The target is a heavy-metal-associated domain-containing protein from Micrococcales.

Target sequence: MATTNFLVSGMHCGGCANTVRQRVEQVPGVRGLTVDPSTGMLAVDGDEDLDGAAVLAAVEQAGYEAVRA

Starting antibody Fv, with VH and VL each numbered sequentially: VH: QVQLVQSGSELKKPGASVKVSCKASEYTLDNPTINWVKQAPGQGFEWMGWINFETGDLTYAQGFTGRFVFSLDTSVSTAYLQISSLKAEDTATYYCANVKNGALSYWGQGTTVTVSS VL: DVVMTQTPPSLPVNPGEPASISCRSSQSLEYSDYEIRLHWYLQKPGQSPQLLIYKVSNRFSGVPDRFSGSGSGTDFTLKISWVEAEDVGVYFCSQSREMRWTFGGGTKLEIK

Folding the sequences together gives this model.
Amino acid sequence: MATTNFLVSGMHCGGCANTVRQRVEQVPGVRGLTVDPSTGMLAVDGDEDLDGAAVLAAVEQAGYEAVRA
Amino acid sequence: QVQLVQSGSELKKPGASVKVSCKASEYTLDNPTINWVKQAPGQGFEWMGWINFETGDLTYAQGFTGRFVFSLDTSVSTAYLQISSLKAEDTATYYCANVKNGALSYWGQGTTVTVSS
Amino acid sequence: DVVMTQTPPSLPVNPGEPASISCRSSQSLEYSDYEIRLHWYLQKPGQSPQLLIYKVSNRFSGVPDRFSGSGSGTDFTLKISWVEAEDVGVYFCSQSREMRWTFGGGTKLEIK
């Protein structure tokens, strides 16, 4: 199990964090996550084969942007 | 394919208000944001900001934080741009656009607002 | 904000000839893990813009393969291998870093 950090742009509300969480937790290999809307930090606990590009795509589908930190 | 249909063009006097609508088609949007973009006559594009249909979150670009208001009516899949206290410099075509693959991939047909005394 | 500078501002061309449009950003558009968010649009006379190329080199659906994009860092190019009359209009580059869009000033392509 490894933690991968992402920086999410565009979140300005508490509900935004929920939407991001819901999309990212459906990505195969995600085991847990923390999202902080005030800093934009998204910490993803997942399998070693977790596809980081899939995480970024999930964030985009929520209406936001992520980069790997 | 996503279609964005905007309300018709408007002729206004200085000091009036205008509300431009942008209706998303029956398609599910891949990205839930609607972006607003201004094009003054003979000019390029200025991004005005975006609003998110799922969260209601929004951002205004610098220069568009005063007289410009984005809003939604999710029951009819419609986003709105309201401009109050219209000035001659607000004369422009206003577009709504939706993101796919990081780009503004789908654009409405544009709504021309003309402010003339 | 990231400033986008296009050259040339006007591009007269004979039908059947190639065309090339340059776009330069004030900051690098490169990200460590992801594709560069630099896009190209065409606005034909009297129409709304249409996406041609997204993320430097990807043709959008329905765009002919005579349109191609390339570049990296701060320097990007749109090429038309063979100009047709229907290509007349104004071409814009745009970047979308951090969900904030900025556009180049445009290049007007005209038939000589």

All structures and binding effects here are computed estimates that only experiments could confirm.

## Variant 1: VH 32

VH P32S is predicted to bind about as well as the starting design, our first reference. In CDR-H1, proline packs against target A62 and G63, whereas serine hydrogen-bonds to the backbone of target Q61. Polar contacts apparently compensate for lost packing, and the reference stays.

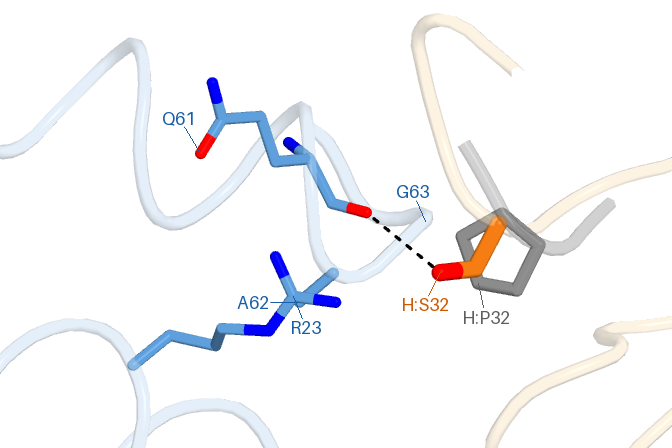
VH P32S beside target Q61, A62 and G63, with the old side chain gray, the new one orange and target residues blue. Only one of the repeated predictions is pictured each time, with dashes for its possible hydrogen bonds; the text follows the consensus of the predictions, so the two can differ.

## Variant 2: VH 57, VL 31 and 96

Modelling says VH D57N with VL Y31K/S96K greatly weakens the interface, leaving no reliable pose. In the reference, VH D57 hydrogen-bonds to the backbone of target H12 and lies against C13 and C16, while VL Y31 covers target V67. Losing the charge or the aromatic ring could matter, as could crowding at VL 96.

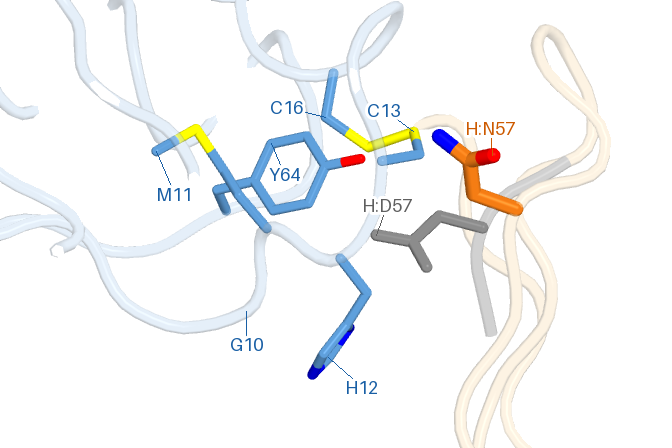
VH D57N near target H12, C13 and C16, overlaid on the reference pose.

## Variant 3: VH 57, VL 31 and 37

With VH D57Y and VL Y31R/R37F in place, the binder is predicted to fall far below the reference and cannot be placed confidently. Phenylalanine cannot reproduce the salt bridge from VL R37 to target E65, and tyrosine may be too bulky beside target H12. Neither effect is isolated.

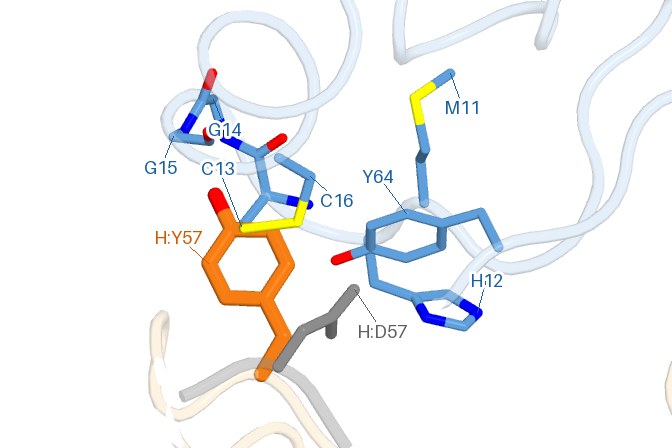
VH D57Y near target H12, C13 and C16, overlaid on the reference pose.

## Variant 4: VL 96

VL S96I improves predicted binding. Serine in CDR-L3 only grazes target E65, whereas isoleucine packs against it, and VL Y34 gains contact with target G52. Glutamate has nonpolar carbons below its charged tip, so a hydrophobic neighbour plausibly improves the fit. This becomes the reference.

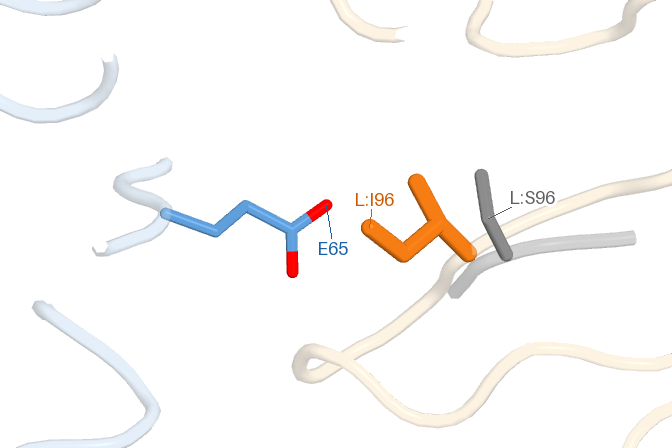
VL S96I beside target E65.

## Variant 5: VH 32, 33 and 52, VL 31

In the model, VH P32S/T33M/N52H with VL Y31Q weakens the interface severely, and the pose is uncertain. P32S was tolerated alone, so suspicion falls on the other edits or their combination. Histidine may disrupt the hydrogen bond from VH N52 to the backbone of target A62, and methionine may crowd target G63.

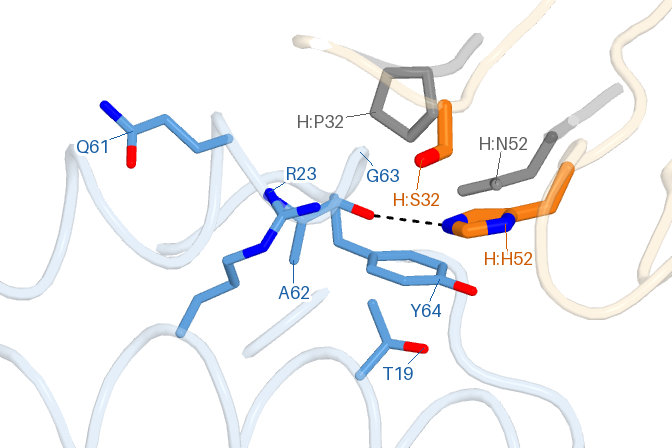
VH N52H and P32S near target Q61, A62, G63 and Y64.

## Variant 6: VH 54, VL 37 and 97

Carrying VH E54D and VL R37V/R97Q, the binder is expected to underperform the reference badly, with no dependable pose. Two salt bridges are at stake. The shorter aspartate at VH 54 may not reach target R23, and valine at VL 37 can neither pair with target E65 nor keep arginine's hydrogen bond to the A66 backbone.

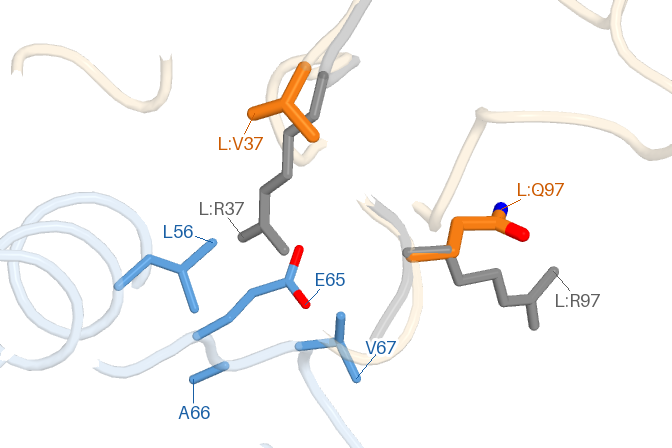
VL R37V and R97Q near target E65 and A66, overlaid on the reference pose.

## Variant 7: VH 32, 57 and 102

VH P32G/D57E/G102V makes predicted binding far worse, and no trustworthy pose emerges. Glycine loosens CDR-H1, glutamate lengthens the acid beside target H12, and valine adds branching where CDR-H3 hydrogen-bonds through its backbone to target E60. Any of these could disturb the fit.

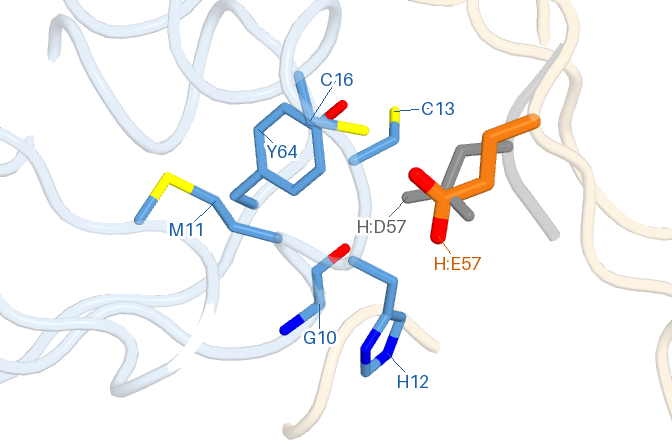
VH D57E near target H12, C13 and C16.

## Variant 8: VH 29, 101 and 102, VL 99

The calculation says VH L29E/N101L/G102N with VL M99Q sharply weakens the interface, leaving its geometry unresolved. In the reference, VH N101 and G102 both make backbone hydrogen bonds to target E60, and VL M99 packs against target S9, Y64 and E65. New side chains may distort CDR-H3, while glutamine may suit methionine's niche poorly.

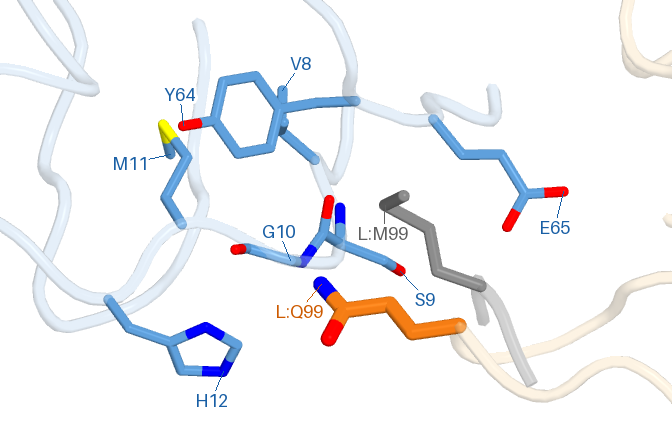
VL M99Q near target S9, Y64 and E65, overlaid on the reference pose.

## Variant 9: VH 32, 33 and 52, VL 37

With VH P32A/T33G/N52H and VL R37K, the binder is predicted to trail the reference by a wide margin, without a credible pose. The VH edits alter three residues facing target A62 and G63. Lysine keeps the charge at VL 37 but may not engage target E65 and A66 together, as arginine's broad tip does.

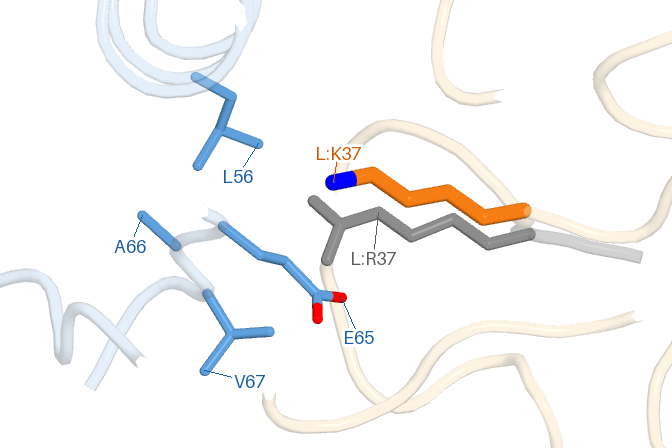
VL R37K near target E65 and A66.

## Variant 10: VH 31

VH N31Y leaves predicted binding much poorer and the pose in doubt. Here one edit is responsible. Asparagine hydrogen-bonds to the backbone of target E60, and a large ring probably cannot fit while preserving that bond.

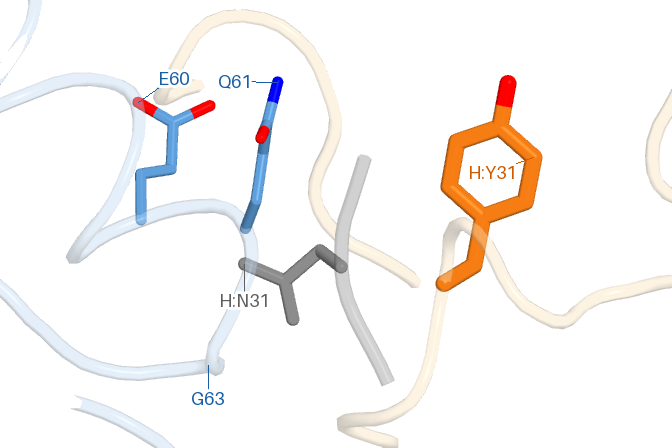
VH N31Y near target E60, Q61 and G63, overlaid on the reference pose.

## Variant 11: VH 55

Modelling says VH T55V weakens the interface. Threonine in CDR-H2 packs against target C16 and hydrogen-bonds to Y64. Valine has a similar shape but no hydroxyl, and only brushes this patch. The bonds from VH N101 to target E60 and VL R37 to target A66 also disappear, suggesting a wider shift in this background.

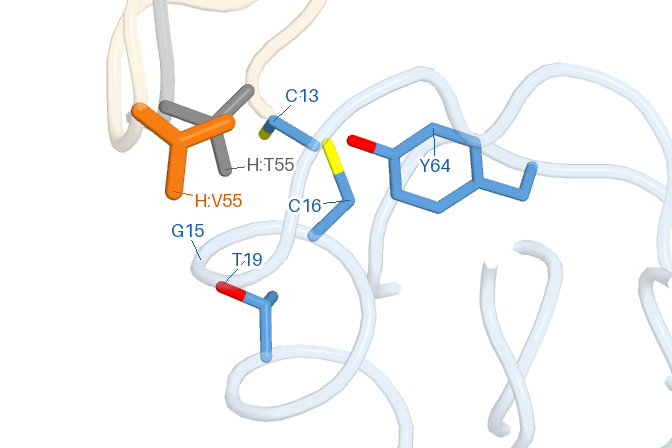
VH T55V near target C13, C16, T19 and Y64.

## Variant 12: VL 97

With VL R97K in place, the binder is expected to underperform the reference. Both side chains merely graze target E65, so local contacts do not explain it. The effect may be indirect: VL Y34 loses target G52 and A53, and VH N101 loses its bond to target E60, although VL S32 gains one to target R68.

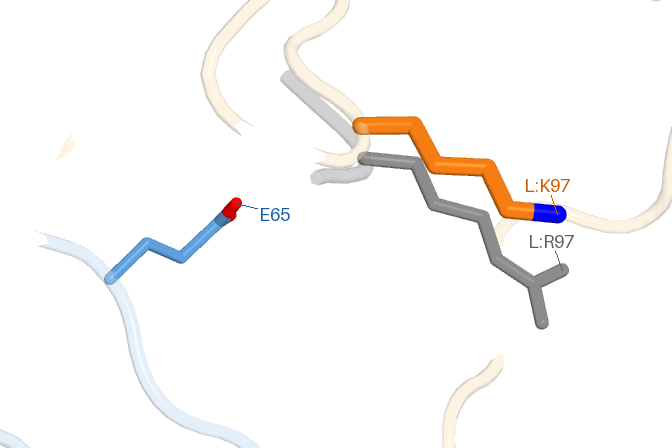
VL R97K beside target E65.

## Variant 13: VH 55, VL 34 and 96

VH T55D with VL Y34R/I96L leaves predicted binding about the same. Aspartate keeps the hydrogen bond to target Y64 and adds one to T19. Arginine keeps target L56 and trades G52, A53 and R68 for V67 and a bond to the A66 backbone. Leucine makes less contact with target E65 than isoleucine. Gains and losses seem to cancel, and the reference stays.

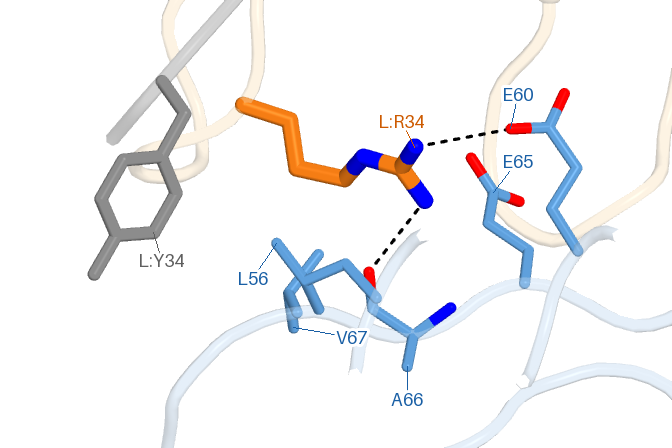
VL Y34R near target L56, A66 and V67, with the reference binder overlaid on the new pose.

## Variant 14: VH 31, 55 and 57, VL 55

In the model, VH N31Q/T55I/D57G with VL K55R greatly weakens the interface, and no pose is convincing. Glycine removes the side chain lying against target H12, C13 and C16, while glutamine may overshoot the backbone of target E60. Individual contributions remain unknown.

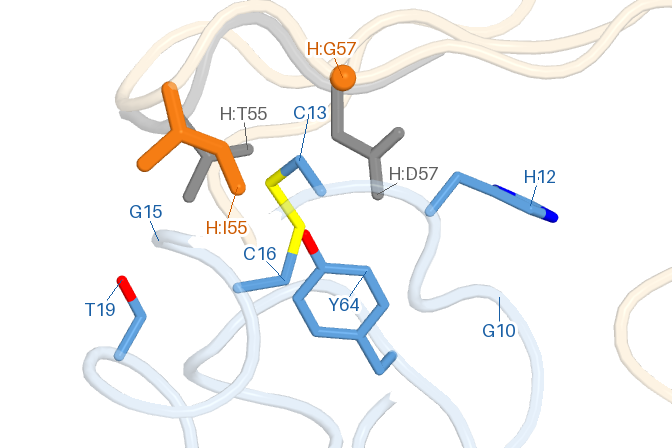
VH T55I and D57G near target H12, C13, C16 and Y64, overlaid on the reference pose.

## Variant 15: VH 30, 55 and 100

With VH D30T/T55V/K100N, the binder is predicted to far outperform the reference, and replaces it. Valine now packs against target C13, giving up threonine's bond to Y64, and VH E54 gains a hydrogen bond to target T19. VH T30 has no lasting target contact, and VH N100, like lysine, only skims target E60.

T55V alone was unfavorable, so its companions matter. Removing their charges may let the loops settle differently, though the contacts do not show how.

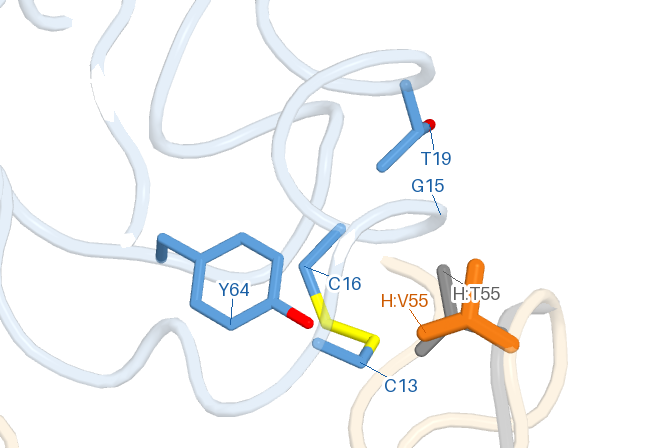
VH T55V near target C13, C16, T19 and Y64.

## Variant 16: VH 53 and 102, VL 30 and 101

VH F53M/G102S with VL E30D/W101R improves predicted binding, and all four edits are kept. Serine preserves glycine's backbone hydrogen bond to target E60, and the other three positions make no sustained target contact before or after. VH T33 exchanges a hydrogen bond to target G63 for packing. These small changes leave the gain unexplained.

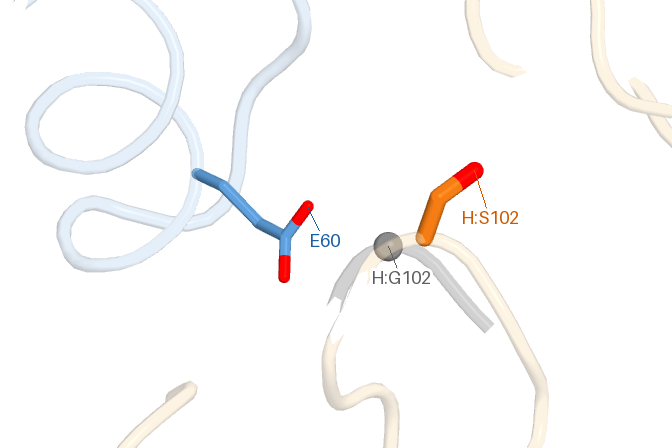
VH G102S beside target E60.

## The resulting design

Variant 16 is the best overall, with a confidently modelled interface and far better predicted binding than the start. It carries VH D30T/F53M/T55V/K100N/G102S and VL E30D/S96I/W101R.

Final sequence: VH: QVQLVQSGSELKKPGASVKVSCKASEYTLTNPTINWVKQAPGQGFEWMGWINMEVGDLTYAQGFTGRFVFSLDTSVSTAYLQISSLKAEDTATYYCANVNNSALSYWGQGTTVTVSS VL: DVVMTQTPPSLPVNPGEPASISCRSSQSLDYSDYEIRLHWYLQKPGQSPQLLIYKVSNRFSGVPDRFSGSGSGTDFTLKISWVEAEDVGVYFCSQIREMRRTFGGGTKLEIK

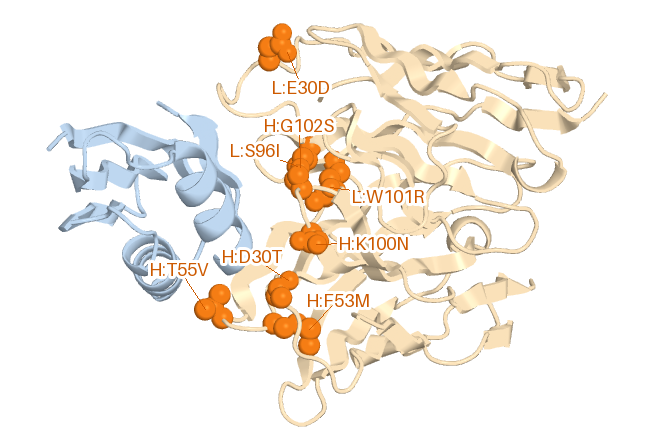
The final complex, with the target pale blue, the binder pale orange and side chains that differ from the start as orange spheres.

## What the target wants

Along target E60 to G63, the predictions favor compact residues that bond to exposed backbone, notably asparagine at VH 31 and 52. Glycine or serine at VH 102 preserves the CDR-H3 backbone bond to E60.

Around target H12 and its nearby cysteines, they favor keeping VH W50 and D57, with VH E54 reaching target R23. Valine at VH 55 is favored only in combination, having helped alongside VH D30T/K100N.

At target E65, they favor both charge pairing and nonpolar packing, supplied by VL R37, I96 and M99. Tyrosines at VL 31 and 34 cover target V67 and L56.

The clearest edits to avoid are a bulky ring at VH 31 and lysine at VL 97. Every replacement of VH N52, VH D57 or VL R37 also came with a large predicted loss, but always alongside other edits, so retaining them is prudent rather than proven necessary.